# Mutating a minibinder against a Lactobacillus YbhB/YbcL family protein

The target is a Raf kinase inhibitor-like protein of the YbhB/YbcL family, from Lactobacillus. Its binding site consists mostly of loops, with smaller contributions from strands and a helix, and mixes proline-rich and aromatic surface with charged side chains.

Target sequence, possibly one domain of the protein: MKIEVPTMNGYLFDRYGKFAPADQKIEGKPSRSFPIFVSDVPKDAKALAVYFHDYDSVPVCGFTWIHWLAANLPVKDIPADISQYHQNIDFVQGYNSNISKFLPKDSRPVLGYTGPMPPDKTHNYSLTVYALDHELELKDGYYLNFPLTKVGLYLENSIV

Starting minibinder, 93 residues: MKKYKIEVEPYDAPKFKDGKDYSYYIEIETDDKDEVVSKIKELQEKLGDGYKIFDPSFSKRKKGFAVDFYLTIKNNPEKITVDEIKKIIEKYL

Backbone model:
Amino acid sequence: MKIEVPTMNGYLFDRYGKFAPADQKIEGKPSRSFPIFVSDVPKDAKALAVYFHDYDSVPVCGFTWIHWLAANLPVKDIPADISQYHQNIDFVQGYNSNISKFLPKDSRPVLGYTGPMPPDKTHNYSLTVYALDHELELKDGYYLNFPLTKVGLYLENSIV
Amino acid sequence: MKKYKIEVEPYDAPKFKDGKDYSYYIEIETDDKDEVVSKIKELQEKLGDGYKIFDPSFSKRKKGFAVDFYLTIKNNPEKITVDEIKKIIEKYL
Repeated sequence: MKIEVPTMNGYLFDRYGKFAPADQKIEGKPSRSFPIFVSDVPKDAKALAVYFHDYDSVPVCGFTWIHWLAANLPVKDIPADISQYHQNIDFVQGYNSNISKFLPKDSRPVLGYTGPMPPDKTHNYSLTVYALDHELELKDGYYLNFPLTKVGLYLENSIV
Repeated sequence: MKKYKIEVEPYDAPKFKDGKDYSYYIEIETDDKDEVVSKIKELQEKLGDGYKIFDPSFSKRKKGFAVDFYLTIKNNPEKITVDEIKKIIEKYL
């Protein structure tokens, strides 16, 4: 399986991150998810799952920052903004790291995509897409600690 | 003939088999997002093997909407200009 995200010189476009326009933010956090184009997906794949996170956040806040968890997506290209506008697709999203009780209480969106906002410098992000042989028994607000059963290939990209 | 505000921006091409690809982000300002989304989906079905349009999306704007989509032109050695892409989209809409 091959995945691609539209970038320029290895950088995610401003509309998906820190410099997104205000109308594409919720409580100051970028809420418009980027598209993910998929090809060469295993024939037995029944669904896709997405895990988008920042390992470079550990020196800043002491833990890996989860930006997007989604599962049971159709086996096709993932359109832009599917996190906020589901396009009548029945899929589930997990909690991003804004859910953490170790953070100051605020009204930050905790479900679905919350885009990159590195406080210090450019960070490297990891995007993993799983091809699943069956839909997972998950509901909105699932945590990353759910073990994924996989019957496919995934591709990991670093996105700055 | 309706007049749409269209922006076209190139991006780093996803590589398809066997050639050079040219890839573009297209954004169309409109008061009727459903009409424009429907027209782009029709175009997606009508284009030949040399073109790939990905599923369109939209966003709320201060006034009206923006409908956006991604386009890749496969095996295009001439490299179509941004202005040529705009004209093609304008004629179709």

Every structure and every verdict on binding here comes from computation, and none from experiment. Each round mutates the baseline, the best design so far, and is judged against it.

## Round 1: p.Tyr11Phe/p.Asp68Arg

Binder Tyr11, in a loop, rests against target Pro6 and Phe13, while binder Asp68, on strand 5, forms a salt bridge with target Arg32. The double mutant is a far poorer predicted binder and is dropped.

It has no reliable pose. Phe11 lacks only a hydroxyl, whereas Arg68 would set a positive charge against target Arg32. Repulsion is the likelier culprit, although the pair does not isolate it.

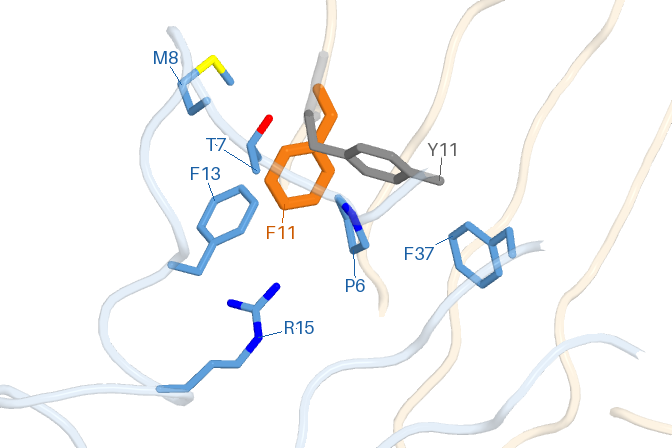
The p.Tyr11Phe mutation overlaid on the baseline pose, with the old side chain in gray, the new one in orange and target residues, including Pro6 and Phe13, in blue. Here and below, any dashes link polar atoms that lie close in one sampled model; the discussion ignores those that don't recur across predictions.

## Round 2: p.Pro10Leu/p.Lys52Met

Pro10, on binder strand 1, only grazes target Met8 and Phe13. Lys52, on binder strand 3, pairs with target Asp77. Together, the mutations are predicted to destabilize the complex, so the baseline stays.

The variant cannot be placed with confidence. Methionine offers no charge to target Asp77, and replacing proline frees the binder's backbone. Either could contribute.

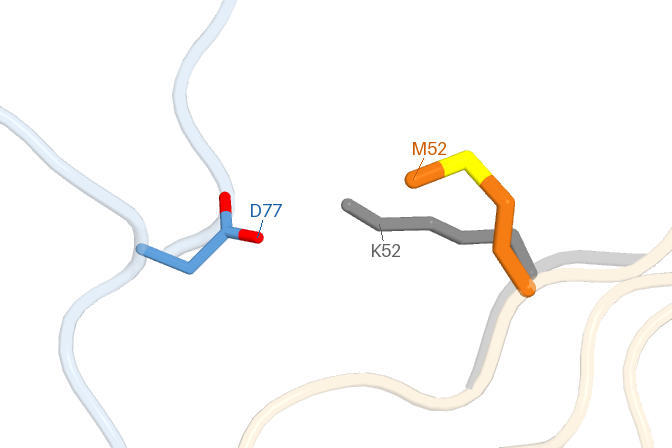
The p.Lys52Met mutation overlaid on the baseline pose beside target Asp77.

## Round 3: p.Ser57Met/p.Lys60Arg

Both positions lie on binder strand 4. Ser57 sits against target Ala80 and hydrogen-bonds to its backbone and to target Arg32, while Lys60 brushes target Asp23. The result is a poorer predicted binder, which is set aside.

No dependable pose emerges. Arg60 preserves the charge, so suspicion falls more on Met57, which puts a longer, nonpolar chain in place of a hydrogen-bonding hydroxyl.

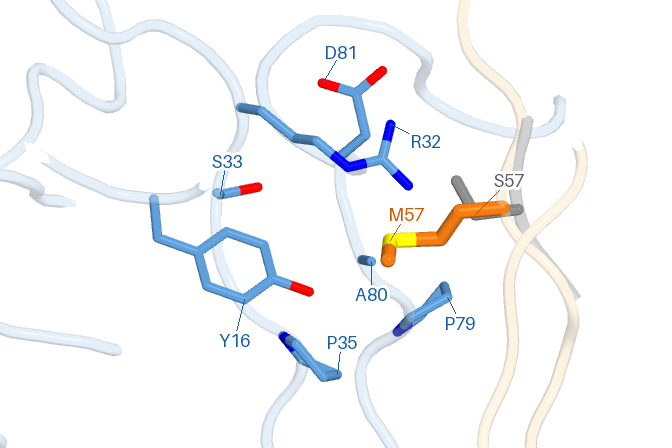
The p.Ser57Met mutation overlaid on the baseline pose near target Arg32, Pro79 and Ala80.

## Round 4: p.Asp12Ile/p.Asp68Asn

Binder Asp12 lies along target Thr7 and Met8, with a backbone-to-backbone hydrogen bond to Thr7 and a hydrogen bond to the backbone of target Asn9. Binder Asp68 pairs with target Arg32. This combination is predicted to destabilize the complex severely and is not kept.

The binding mode is unresolved. Isoleucine's side chain cannot accept hydrogen bonds and asparagine cannot form a salt bridge, so two separate polar anchors may weaken at once.

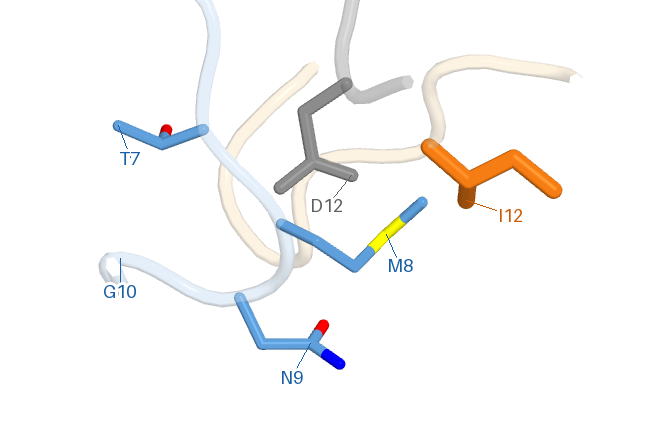
The p.Asp12Ile mutation overlaid on the baseline pose beside target Thr7, Met8, Asn9 and Gly10.

## Round 5: p.Ala13Ser

Binder Ala13 is a loop residue in marginal contact with target Glu4. Serine here gives a poorer predicted binder, and the starting design remains the baseline.

The model finds no trustworthy pose, and so faint an original contact does not explain the loss.

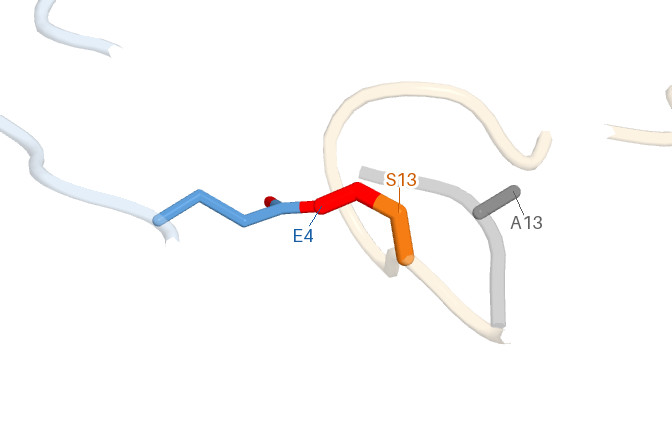
The p.Ala13Ser mutation beside target Glu4.

## Round 6: p.Asp12Trp/p.Arg61Gln

Binder Asp12 hydrogen-bonds to the target loop at Thr7 and Asn9, and binder Arg61, also in a loop, skims target Asp23 and Gln24. The variant is a much poorer predicted binder and is discarded.

Its placement is uncertain. As with isoleucine, a hydrophobic side chain at binder position 12 probably cannot replace a compact carboxylate against the target's backbone. Both tests, however, include a second mutation.

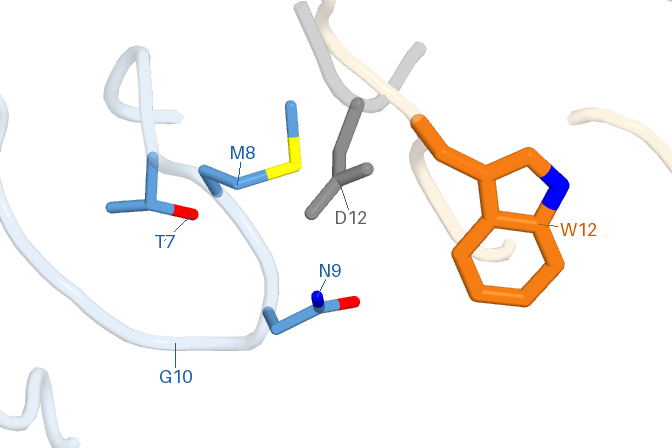
The p.Asp12Trp mutation beside target Thr7, Met8, Asn9 and Gly10.

## Round 7: p.Ala13Ser/p.Phe54Arg

Binder Ala13 lightly touches target Glu4, and binder Phe54, in a loop, leans on target Phe37 and Asp77. The pair is predicted to stabilize the complex and becomes the baseline.

Ser13 has no persistent target contact. Arg54 still lies against target Phe37 and adds salt bridges to target Glu4 and Asp77. Since p.Ala13Ser alone is unfavorable in round 5, the credit points to arginine. It likely suits an aromatic ring flanked by acids because it offers both packing surface and positive charge.

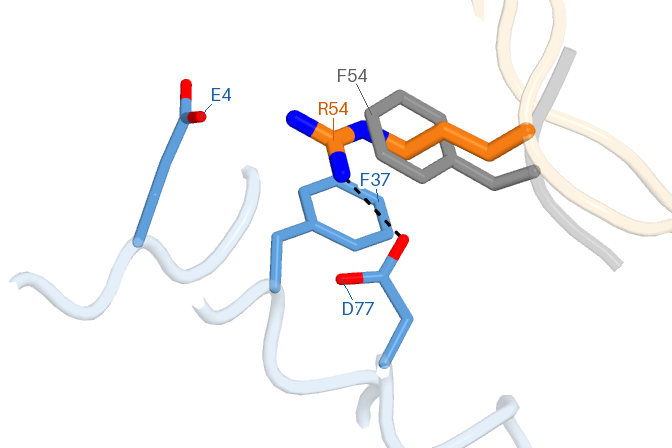
The p.Phe54Arg mutation among target Glu4, Phe37 and Asp77.

## Round 8: p.Tyr25His

Tyr25, on binder strand 2, packs against target Arg15. With histidine in its place, the design is a better predicted binder, and the mutation is carried forward.

His25 itself makes only glancing contact with target Arg15 and Arg32. Elsewhere, binder Glu27 gains a salt bridge to target Arg32, and binder Phe58 gains a backbone hydrogen bond to target Gln87. Hydrogen bonds from binder Ser59 to target Arg32 and from binder Tyr70 to target Tyr16 disappear. The benefit may be indirect, with the smaller ring letting neighboring residues settle differently.

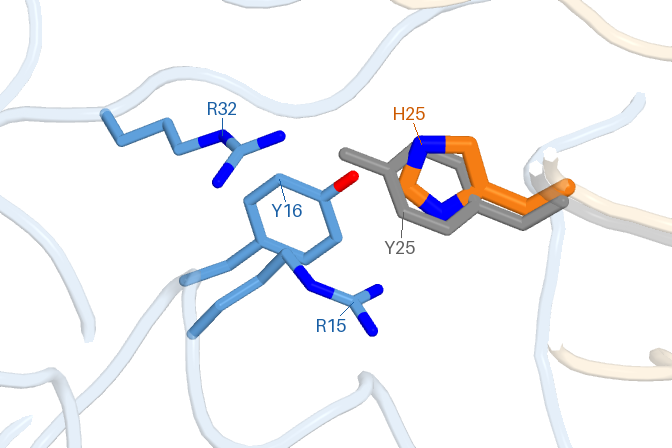
The p.Tyr25His mutation near target Arg15, Tyr16 and Arg32.

## Round 9: p.Arg54Met/p.Ser59Thr

In this baseline, binder Arg54 contacts target Phe37 and bridges to target Asp77. Ser59, on binder strand 4, lies against target Asp81 and Tyr85 and hydrogen-bonds to Asp81. A large destabilization of the complex is predicted, and neither mutation is retained.

The pose shifts. Met54 spreads over target Pro35, Phe37, Asp77, Ile78 and Pro79, while Thr59 touches target Asp23 and hydrogen-bonds to target Gln24 and Arg32. Binder Lys52 takes over the bridge to Asp77, but the binder's Glu27 salt bridge and Phe58 backbone hydrogen bond are lost. Wider hydrophobic contact apparently fails to offset the rearrangement, which either mutation could cause.

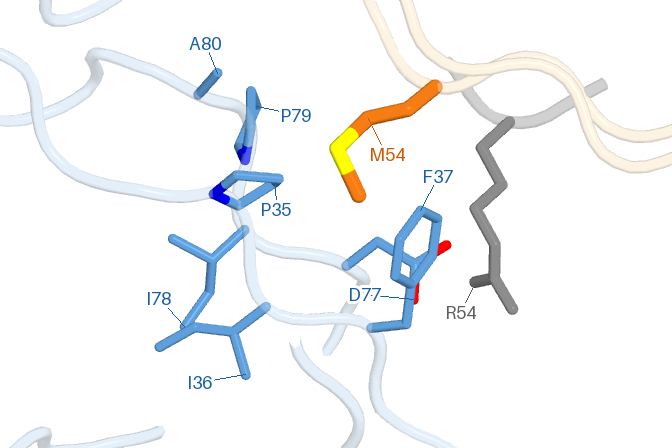
The p.Arg54Met mutation near target Pro35, Phe37, Asp77, Ile78 and Pro79.

## Round 10: p.Pro14Lys/p.Asp68Glu

Binder Pro14, in a loop, sits against target Glu4, and binder Asp68 still pairs with target Arg32. This variant is a better predicted binder and replaces the baseline.

Lys14 makes no lasting target contact. Glu68 keeps the salt bridge and also reaches target Ala80. Binder Asp12 adds hydrogen bonds to target Thr7 and the Gly10 backbone, and binder His25 adds one to target Arg15, while binder Ser59 loses its packing against target Asp81. Glutamate's extra reach may help, as may a binder loop freed of its proline, but the two effects cannot be separated.

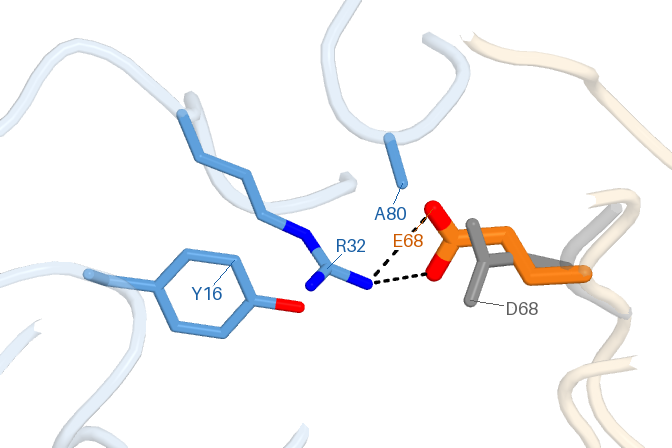
The p.Asp68Glu mutation near target Tyr16, Arg32 and Ala80.

## Round 11: p.His25Tyr/p.Arg54Tyr

Binder His25 now hydrogen-bonds to target Arg15, and binder Arg54 engages target Phe37 and Asp77. The two tyrosines are predicted to destabilize the complex sharply, leaving the baseline unchanged.

Tyr25 and Tyr54 pack against those same partners but lack the hydrogen bond and the salt bridge. Binder Lys52 again pairs with target Asp77, yet the binder loses Glu27's bridge to target Arg32 and Asp12's newly gained hydrogen bonds. Agreeing with rounds 7 and 8, this suggests that packing by a large ring is not enough at these positions.

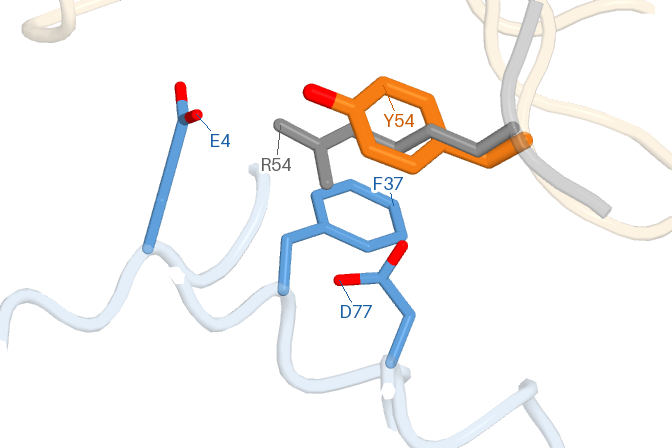
The p.Arg54Tyr mutation among target Glu4, Phe37 and Asp77.

## Round 12: p.Glu9Tyr/p.Pro10Thr

On binder strand 1, Glu9 rests on target Phe13 and forms a salt bridge with target Arg15, while Pro10 contacts target Met8. The mutant is a far poorer predicted binder and goes no further.

Tyr9 only brushes target Arg15, and Thr10 scarcely reaches target Met8 and Phe13. Farther away, binder Lys60 loses its backbone hydrogen bond to target Tyr85. Losing both charge pairing and close packing on strand 1 plausibly outweighs the packing gained elsewhere.

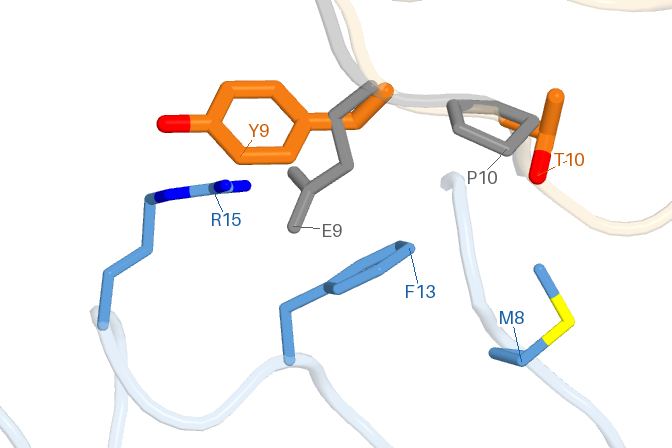
The p.Glu9Tyr/p.Pro10Thr mutations beside target Met8, Phe13 and Arg15.

## Round 13: p.Tyr70Met

Tyr70, on binder strand 5, nestles against target Pro6, Pro35 and Phe37 and, in the current baseline, hydrogen-bonds to target Tyr16. This single mutation is predicted to destabilize the complex greatly, so tyrosine stays.

No convincing pose remains. Methionine is hydrophobic, but it probably cannot stand in for a flat ring against the prolines and phenylalanine, and it has no hydroxyl to offer target Tyr16.

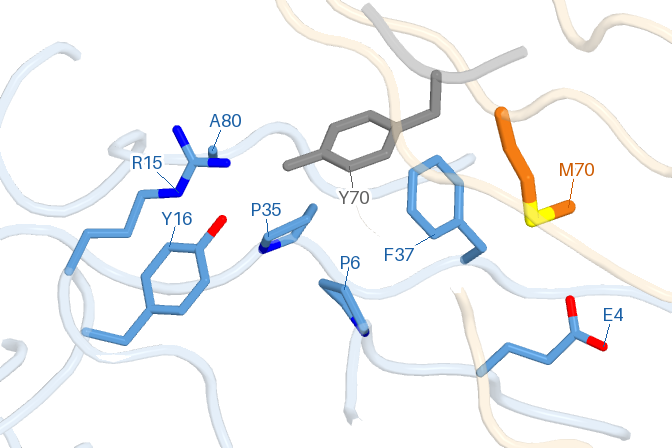
The p.Tyr70Met mutation near target Pro6, Tyr16, Pro35 and Phe37.

## Round 14: p.Ser57His/p.Phe58Ser

Binder Ser57 and Phe58 both lie against target Gln87, and Phe58 also makes a backbone hydrogen bond to it. These mutations yield a poorer predicted binder and are not adopted.

His57 contacts target Pro79 and Ala80 and hydrogen-bonds to the Ala80 backbone. Ser58 keeps the backbone bond to target Gln87 but loses the packing. Binder Ser59 and Lys60 give up their hydrogen bonds to target Asp81 and Tyr85, suggesting that strand 4 is less well seated.

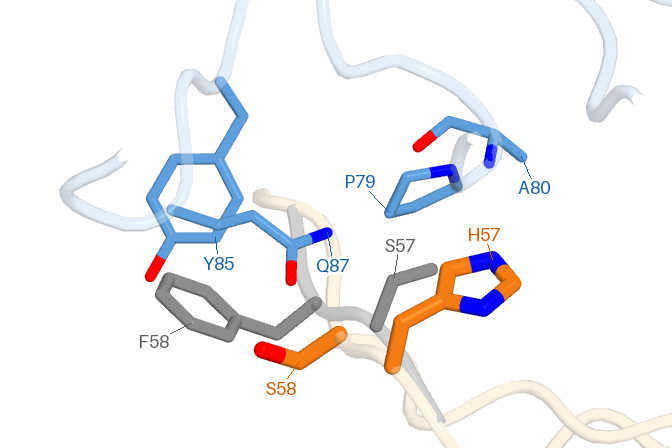
The p.Ser57His/p.Phe58Ser mutations near target Pro79, Ala80, Tyr85 and Gln87.

## Round 15: p.Glu9Asp/p.Tyr11Leu

Binder Glu9 bridges to target Arg15 and touches target Phe13, and binder Tyr11 covers target Pro6 and Phe13. The outcome is a much poorer predicted binder, and the baseline stands.

The binder moves on the target. Asp9 keeps the salt bridge and packs against target Pro6 and Phe13, while Leu11 now meets target Glu4, Pro6 and Phe37. Binder Asp12 loses its backbone pairing with target Thr7, its contact with Met8 and its hydrogen bond to Gly10. The shorter side chains may pull this segment out of register, so preserving charge and hydrophobicity seems insufficient.

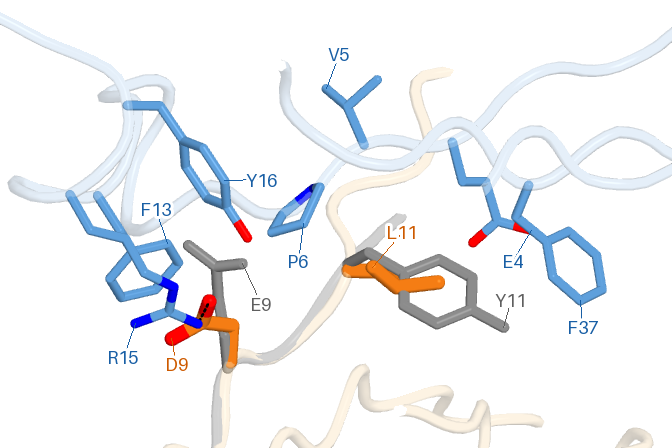
The p.Glu9Asp/p.Tyr11Leu mutations near target Pro6, Phe13, Arg15 and Phe37, with the old binder overlaid on the new pose.

## The resulting design

The best design comes from round 10 and carries p.Ala13Ser/p.Pro14Lys/p.Tyr25His/p.Phe54Arg/p.Asp68Glu. It is a far better predicted binder than the starting design, with a confidently modelled interface.

Final sequence: MKKYKIEVEPYDSKKFKDGKDYSYHIEIETDDKDEVVSKIKELQEKLGDGYKIRDPSFSKRKKGFAVEFYLTIKNNPEKITVDEIKKIIEKYL

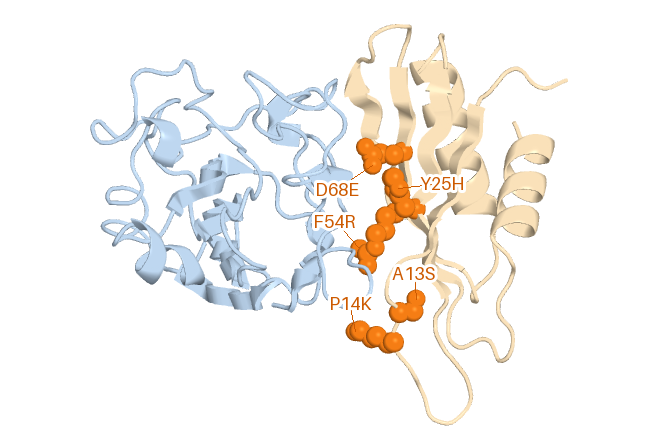
The whole final complex, with the target in pale blue, the binder in pale orange and side chains that differ from the start as orange spheres.

## What this target wants from a binder

The predictions favor aromatic packing supported by complementary charges. The clearest case is binder Tyr70, whose ring meets target Pro6, Pro35 and Phe37 and whose hydroxyl can bond to target Tyr16. Binder Tyr11 extends this packing to target Phe13. Arginine is favored at binder position 54, between target Phe37 and Asp77, and histidine over tyrosine at position 25, beside target Arg15.

The target's arginines are best matched in the models by binder acids: Glu9 for Arg15, and Glu27 and Glu68 for Arg32. Binder Arg61 remains close to that same Arg32, a possible source of repulsion. Along the target's loops, binder Asp12 supplies hydrogen bonds from Thr7 to Gly10, and binder Ser57 to Lys60 lie against Asp81, Tyr85 and Gln87.

The predictions disfavor methionine at binder position 70, uncharged residues at 54, hydrophobic ones at 12, loss of the acid at 9 or 68, and bulky side chains at 57. Much of this evidence comes from paired mutations, so it is firmest at positions 54, 25 and 70. Above all, the predictions argue against gaining local contacts at the cost of the salt bridges and backbone hydrogen bonds that appear to hold the binder in register.